Researcher: The target is a ferredoxin from Pseudomonadota: MYVILTTKPDEFHTVMEDGVTSVESYDYIFYGRKRANFTIAQIDGAERITIVEDTPPNIVNKVPSKLFESFGTLEEARAELDTLTHYGSMDIELRLV

The starting binder is a nanobody: EVQLVESGGGVVQPGRSLRLSCAASGFTIRNAYMHWVRQAPGKGLEWIGNIYKSGSTDYNPSLKSLVTISRDDSTNTLYLQMNSLRAEDTAIYYCAKEAGGSYGRASAVGMDYWGKGTLVTVSS

Predicted complex (target, then binder):
């Protein structure tokens, strides 16, 4: 079972802690600028995911892992990321990292 | 309820300047990444540029010398200044809000709200 974990520069980042296994990571590149990172991960016993806000006072959020949309296969998670390219004439790239 | 209303479009002569406005409601514009996008007749969407929460801007390289994006936080309004307008700048101009604050969702980078657009016609 797979989830998509997000980091957005200047908004928040997701902390990879014990109980979360990164499978694949993609940089979202919009007109040559990295706007986000998406990590497809497996939840291996973590009940909460740590998300840190990047603006003062830098609040730490412990979000129940079951609130994250989950995918039964890696291919389903990849397909969800592919929807980000729906603006076909715009310069959008998902870059595997 | 998030709403975006563009205004300031119309018919202008080539070489002239025009400023478009986007009145935002339902959120604080300073706390969002805001975009301008246009669509010429029979063409796909073309990104013009964005303004970051910090106030910094990025532009489509093909347009960067002709456009300026600004924001007035006191009126919750986004602006697009266009100079030296050309016939190829004829388009419907949209403002759009980038999604934000949605943890664990791919749509966190999509443009989740769009205005209805304002038509700019550049005609001699």
């Amino acid at each position: 079972m797979y989830v998509i974990l997000t980091t957005k520069p200047d908004e928040f980042h997701t902390v990879m802690e014990d109980g979360v296994t990164s499978v694949e990571s993609y940089d979202y590149i919009f007109y040559g600028r990295k706007r986000a990172n998406f990590t497809i991960a497996q939840i291996d016993g973590a009940e909460r995911i740590t998300i840190v806000e990047d603006t003062p006072p830098n609040i730490v959020n412990k979000v129940p892992s079951k609130l994250f949309e989950s995918f039964g296969t890696l291919e389903e998670a990849r397909a969800e990321l592919d929807t980000l390219t729906h603006y076909g004439s715009m310069d959008i790239e998902l870059r595997l990292v | 309820e998030v709403q975006l209303v563009e205004s300031g479009g119309g018919v202008v002569q080539p070489g002239r300047s025009l400023r478009l406005s986007c009145a935002a409601s339902g959120f604080t514009i300073r706390n969002a990444y805001m975009h301008w996008v246009r669509q010429a007749p029979g063409k796909g969407l073309e990104w013009i540029g964005n303004i970051y929460k910090s106030g910094s801007t990025d532009y489509n390289p093909s347009l960067k010398s002709l456009v300026t994006i600004s924001r007035d936080d006191s009126t919750n309004t986004l602006y697009l200044q266009m100079n030296s307008l050309r016939a190829e700048d004829t388009a419907i101009y949209y403002c759009a809000k980038e999604a934000g604050g949605s943890y664990g969702r791919a749509s966190a980078v999509g443009m989740d709200y769009w205005g209805k657009g304002t038509l700019v016609t550049v005609s001699s």

What does the site look like?

Modeller: Structures and binding effects here all come from computed models of the complex, not from measurements. Numbering runs sequentially along each chain, without an antibody scheme.

The binder's CDR3 covers hydrophobic ground, with Y103 against target F12, I51 and V63, and V109 against target Y28, F38 and L84. Salt bridges join binder E98 to target K8 and R35, binder K53 to target E11, and binder D58 to target R33. In the framework, V37 and L45 meet target M90, while W47 rests on target F30 and Y31.

Researcher: Could G110->H in CDR3 boost the binder's affinity?

Modeller: Yes, it is predicted to. Glycine has no stable contact here, whereas histidine lies against target L84 and Y87, probably covering surface that glycine leaves bare. Elsewhere, binder R105 gains a backbone hydrogen bond to target T6, and binder Y103 leaves target V63. This variant becomes the working design, on which the next step builds.

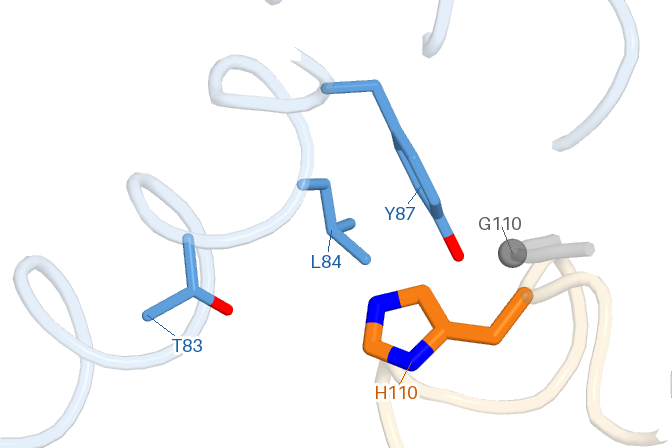
G110->H beside target T83, L84 and Y87, with the old residue gray, the new one orange and target residues blue. These views use one predicted model apiece and draw its polar contacts as dashes; the text counts only contacts that most of the models share.

Researcher: Is this binder improved by K53->R in CDR2 with E98->W in CDR3?

Modeller: It appears not; predicted binding worsens. K53 pairs with target E11, and E98 with target K8 and R35. Arginine keeps its position's charge, but tryptophan puts a bulky neutral ring in place of an acid. That may be the cost, though the substitutions come together and the variant cannot be placed reliably on the target.

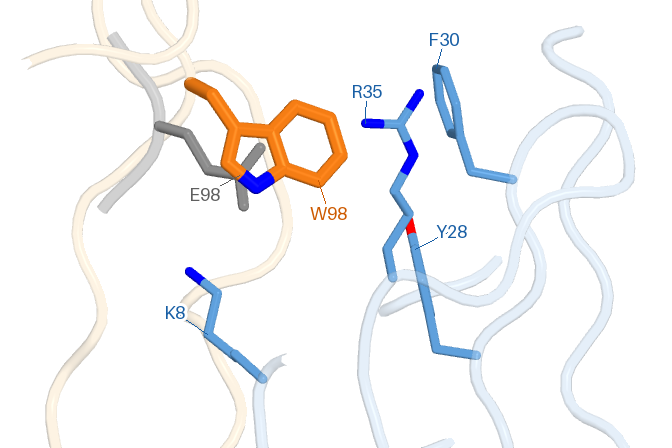
E98->W with target K8, Y28, F30 and R35.

Researcher: Where does the variant with Y103->H and H110->F land relative to the working design?

Modeller: Below it, in the predictions. Y103 sits against target F12 and I51 and hydrogen-bonds to E53, while the smaller histidine only grazes V63. At binder position 110, phenylalanine trades target L84 and Y87 for Y28, which binder V109 no longer touches. Either substitution could be responsible, and neither is kept.

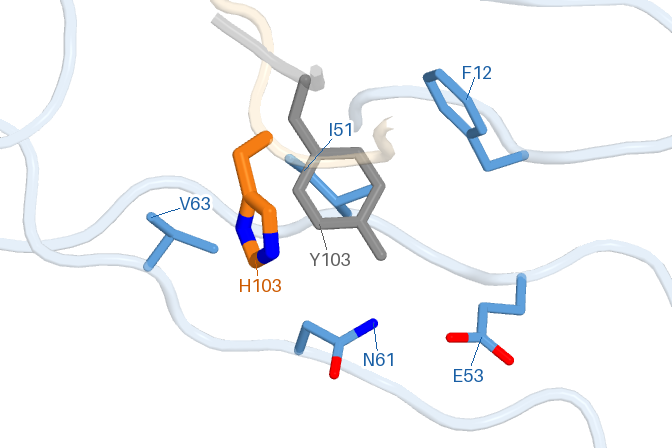
Y103->H with target F12, I51, E53, N61 and V63.

Researcher: Would swapping the working design for the H110->W variant improve it?

Modeller: No, it is a lateral change in modelled binding, so histidine stays. Tryptophan keeps target Y87 but gives up L84, and neighbouring binder V109 exchanges target F38 for F30 and R35. There seems to be room for a larger ring, but no net reward.

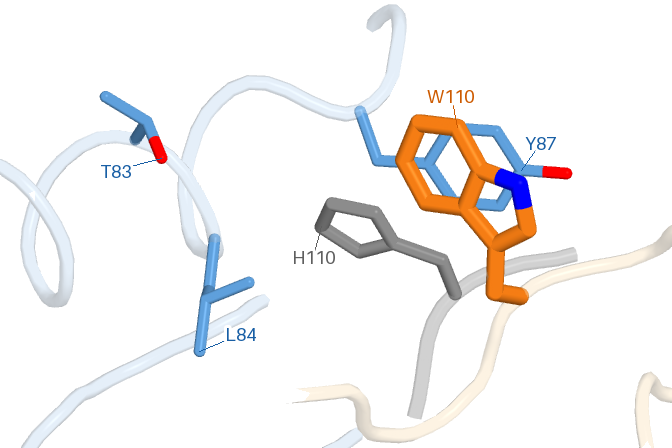
H110->W with target T83, L84 and Y87.

Researcher: Is the effect of Y103->E with A108->H on affinity positive, negative, or null?

Modeller: Negative, as computed. Glutamate loses the tyrosine's contacts with target F12, I51 and E53 and finds no lasting replacement. An acid plausibly fits poorly beside hydrophobic residues and another acid. Further along CDR3, histidine reaches target L84, but the alanine's backbone hydrogen bond to K8 is gone. The two effects cannot be separated.

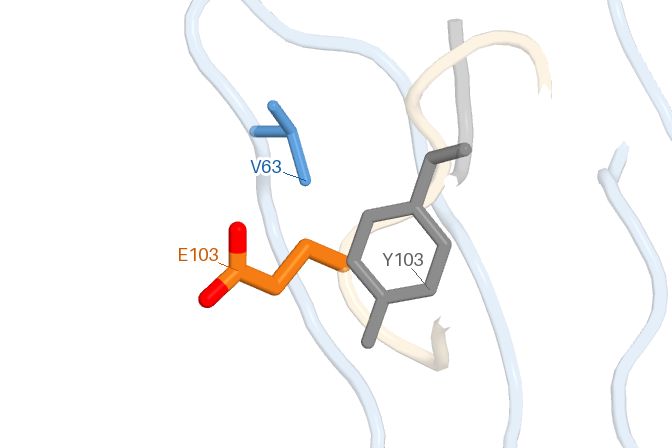
Y103->E near target V63, with the old binder laid onto the new pose.

Researcher: Could V109->A with M111->F, both in CDR3, strengthen binding?

Modeller: No, the pair is expected to reduce it. Valine spans target Y28, F38 and L84, while alanine reaches only Y28. Phenylalanine leans on target Y87 and M90 but lacks the methionine's backbone hydrogen bond to Y87. The new aromatic contacts apparently do not repay those losses.

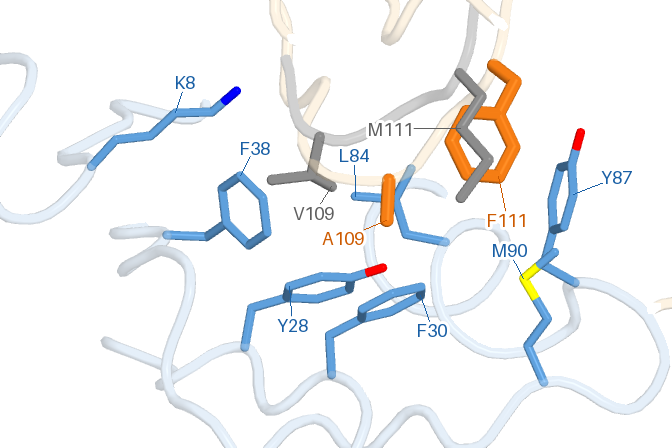
V109->A and M111->F with target residues including Y28, F38, L84, Y87 and M90.

Researcher: Is the binder improved by A108->D?

Modeller: It appears not; predicted binding stays about level, and alanine remains. Aspartate loses the backbone hydrogen bond to target K8 and has no regular partner. Binder Y103 also lets go of target F12, I51 and E53, while binder Y33, H35 and P61 pick up target K8, R35 and Y31 respectively. These shifts may offset one another.

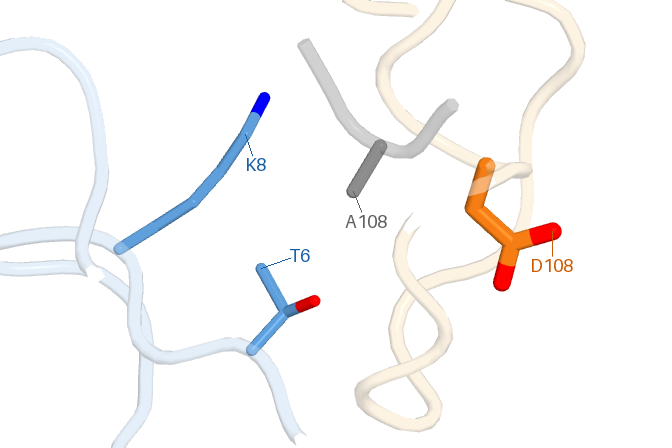
A108->D with target T6 and K8.

Researcher: Where does A106->I with V109->L land against the working design?

Modeller: Below it, by prediction. In CDR3, A106 touches target L84, and V109 touches Y28, F38 and L84. Both substitutions add hydrophobic bulk to the same patch, so crowding is a reasonable guess, but the variant's placement is too uncertain to show it.

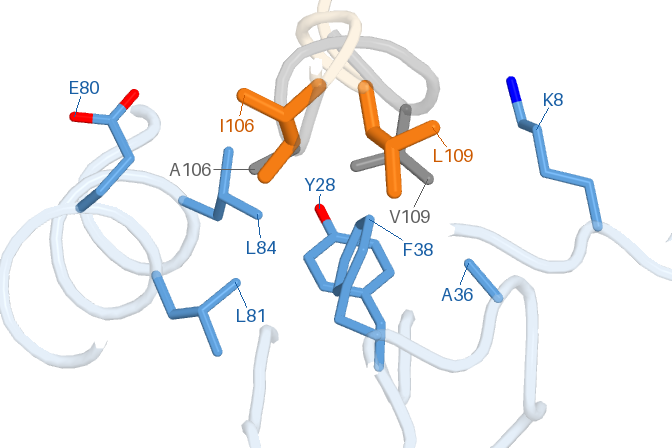
A106->I and V109->L with target residues including Y28, F38, L81 and L84.

Researcher: Would moving to H110->K give a better binder?

Modeller: No, the prediction is a sideways move, and H110 is retained. Lysine keeps target L84 and exchanges contact with Y87 for a hydrogen bond to T83. Its long chain may stand in for the ring, suggesting that this position need not be aromatic.

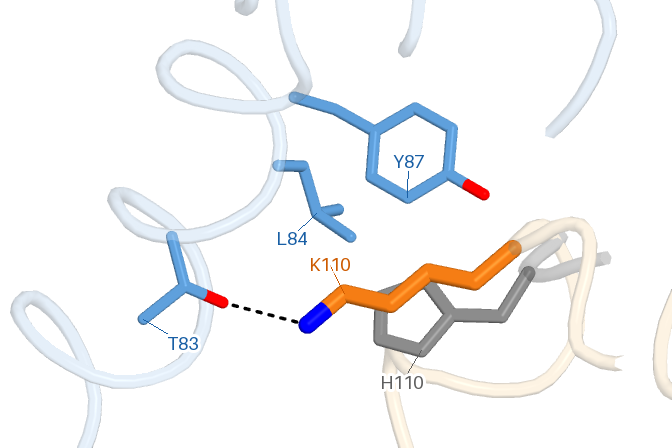
H110->K with target T83, L84 and Y87.

Researcher: Is the effect of Y52->F in CDR2 positive, negative, or null?

Modeller: Positive for predicted affinity. Tyrosine only brushes target R33 and R35, whereas phenylalanine settles against R35. Removing the hydroxyl may let the ring sit closer to the arginine. Binder D58 also gains a salt bridge to target R35, binder G104 forms a backbone-to-backbone hydrogen bond with target E69, and binder Y103 regains target V63. Binder R105 and V109 lose target T6 and F38 respectively. F52 joins H110 in the working design.

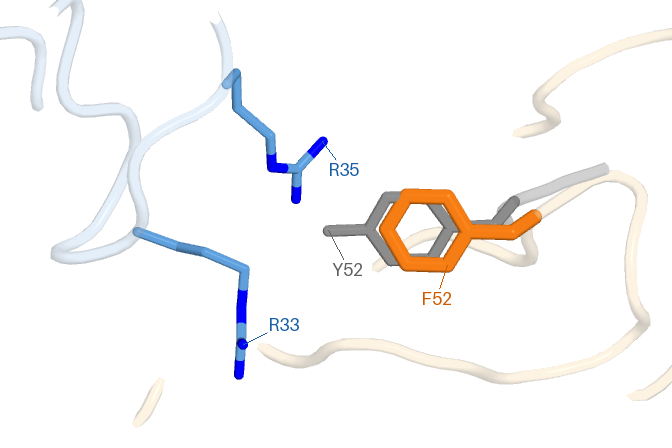
Y52->F with target R33 and R35.

Researcher: Could Y103->E with V109->I boost affinity?

Modeller: No, predicted binding drops sharply. Y103 now contacts target F12, I51, N61 and V63, with hydrogen bonds to E53 and N61, and V109 lies against target Y28, F30 and R35. No dependable arrangement emerges for the variant. Replacing a well-surrounded ring with a charge is a likely cause, but the larger isoleucine may contribute.

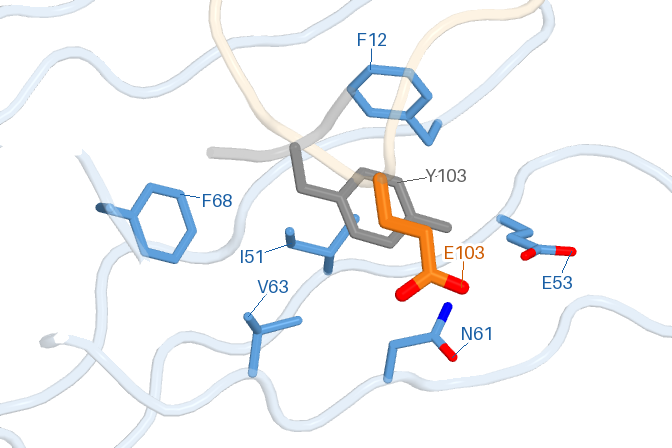
Y103->E with target F12, I51, E53, N61, V63 and F68.

Researcher: Is the binder improved by H110->P?

Modeller: It appears not; modelled binding is far worse. Histidine only skims target Y87 in this working design, so losing that contact hardly explains it. Proline restricts the backbone and removes its amide hydrogen, which could distort CDR3, although the complex is too uncertain to confirm that.

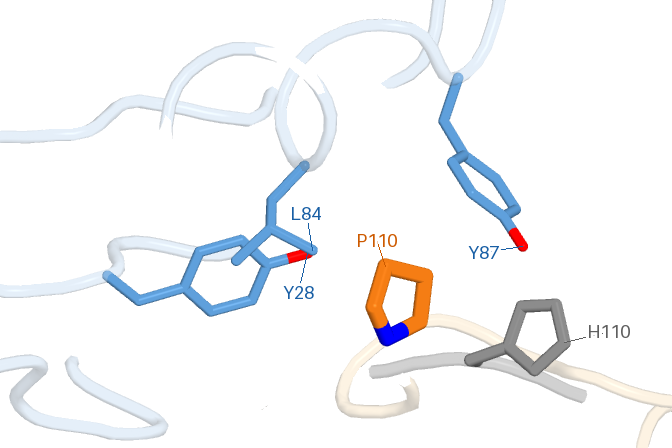
H110->P with target Y28, L84 and Y87.

Researcher: Where does Y33->N in CDR1 with G101->D in CDR3 land?

Modeller: Far above the working design in predicted binding. Asparagine preserves the tyrosine's hydrogen bond to target E11, and binder F52 takes over packing against that residue. Where glycine has no settled contact, aspartate forms a salt bridge with target K8 and lies against K8 and F12. The new charge pair may outweigh repulsion from nearby target E11, along with contacts lost by binder Y103 and V109, but neither substitution can be credited alone. Both are carried forward.

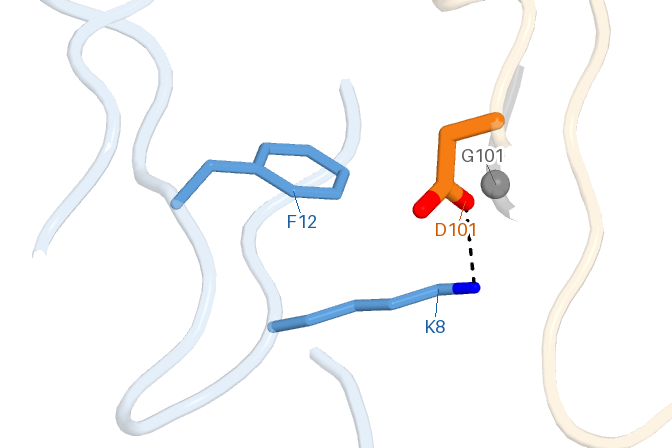
G101->D with target K8 and F12.

Researcher: Would adopting S102->Y in CDR3 improve the working design?

Modeller: No, it is a predicted setback. Serine has no consistent partner, and tyrosine makes only glancing contact with target L67, while binder F52 loses target E11. The large ring seems to find little useful surface.

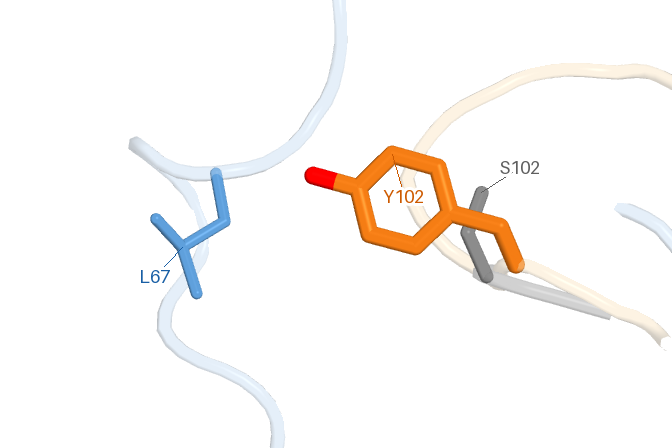
S102->Y with target L67.

Researcher: Is the effect of H110->G positive, negative, or null?

Modeller: Negative for computed affinity. Histidine now rests on target Y87, which glycine scarcely reaches. Binder F52 comes away from target E11 and R35, and binder D101 stops packing against target K8, although binder K53 and E98 regain salt bridges. As in the first step, a side chain at 110 appears useful.

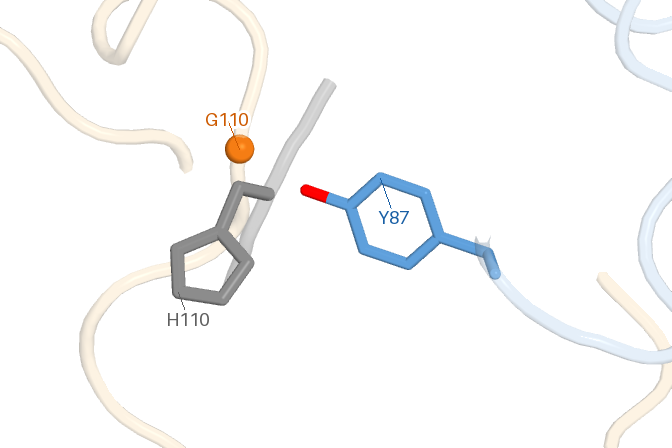
H110->G with target Y87.

Researcher: Could A108->W strengthen binding?

Modeller: No, it is predicted to weaken it greatly. Alanine now nestles against target Y28 and F38, whereas tryptophan lies on T6 and K8. Binder F52 and D101 lose the same packing as in the previous step. The ring is probably too large for the alanine's place and shifts the surrounding interface.

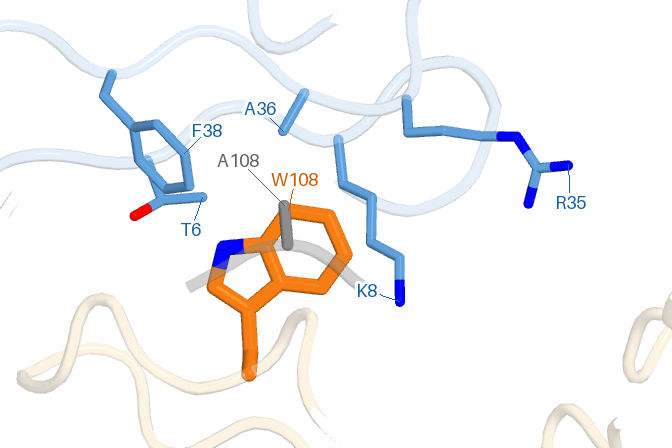
A108->W with target T6, K8, R35, A36 and F38, the old binder laid onto the new pose.

Researcher: Is the binder improved by M111->I?

Modeller: It appears not; predicted binding falls a long way. Isoleucine retains the backbone hydrogen bond to target Y87 but loses the methionine's packing against it. Binder D101 also loses its salt bridge to target K8. A side chain branched near the backbone may fit poorly where flexible methionine sits, disturbing the rest of CDR3.

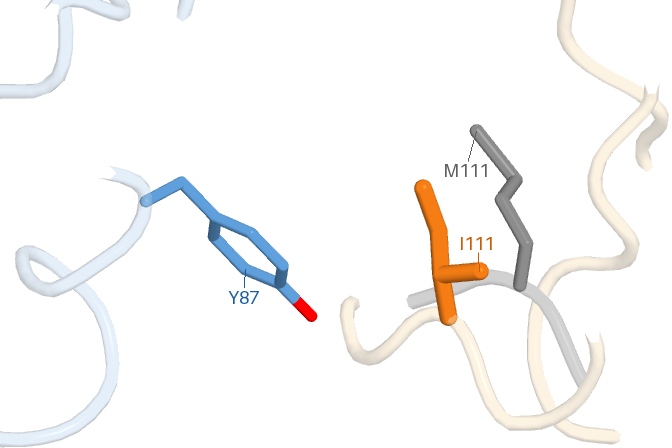
M111->I with target Y87.

Researcher: Would swapping in A108->S be an improvement?

Modeller: No, it is a setback in the predictions. Serine keeps target Y28 and trades F38 for L84, while binder V109 gains target Y28. A hydroxyl may be unwelcome on this hydrophobic patch, but aspartate is tolerated in an earlier working design, and the contacts do not clearly explain the result.

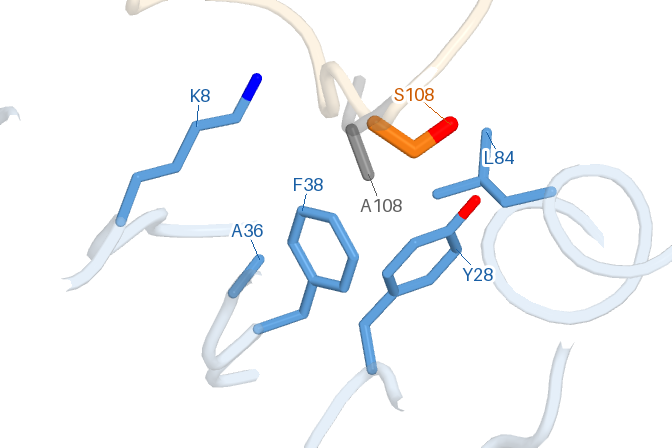
A108->S with target K8, Y28, A36, F38 and L84.

Researcher: Which design ranks highest overall?

Modeller: The one carrying Y33->N, Y52->F, G101->D and G110->H. Its predicted binding is far better than the start's, and its interface is modelled with confidence: EVQLVESGGGVVQPGRSLRLSCAASGFTIRNANMHWVRQAPGKGLEWIGNIFKSGSTDYNPSLKSLVTISRDDSTNTLYLQMNSLRAEDTAIYYCAKEAGDSYGRASAVHMDYWGKGTLVTVSS

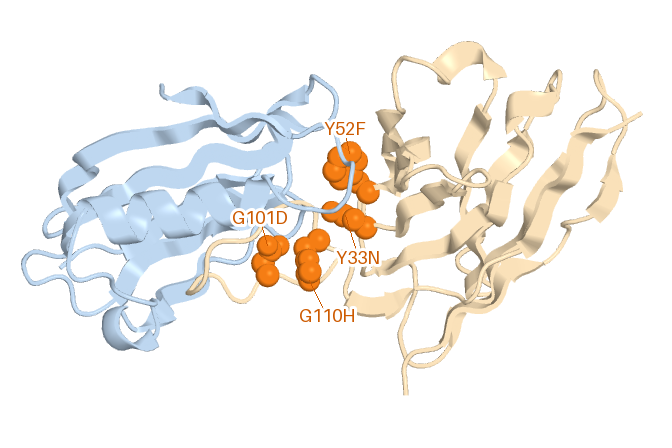
The whole final complex, with the target pale blue, the binder pale orange and side chains that differ from the start as orange spheres.

Researcher: What does this target want from a binder?

Modeller: The predictions favor a CDR3 that follows the hydrophobic surface closely. That means tyrosine at 103 against target F12 and I51, alanine at 106 against I4 and F38, alanine at 108 against Y28 and F38, and valine at 109 against F30 and R35. The evidence for 103, 106 and 109 comes only from paired substitutions. Beside target Y87, they favor methionine at 111 and a substantial side chain at 110, where histidine, tryptophan and lysine fare alike in an earlier working design.

At the charged part of the site, they favor phenylalanine at 52 against target R35, and asparagine at 33 combined with aspartate at 101, facing target E11 and K8 respectively. Binder D58 and R105 pair with target R33 and E69, and the framework covers target F30, Y31 and M90, though those binder positions are never varied.

The predictions argue most strongly against proline at 110, tryptophan at 108, isoleucine at 111, and glutamate at 103 combined with isoleucine at 109. They also disfavor glycine at 110, serine at 108 and tyrosine at 102. Added bulk alone is not expected to help: each side chain has to suit the space it occupies.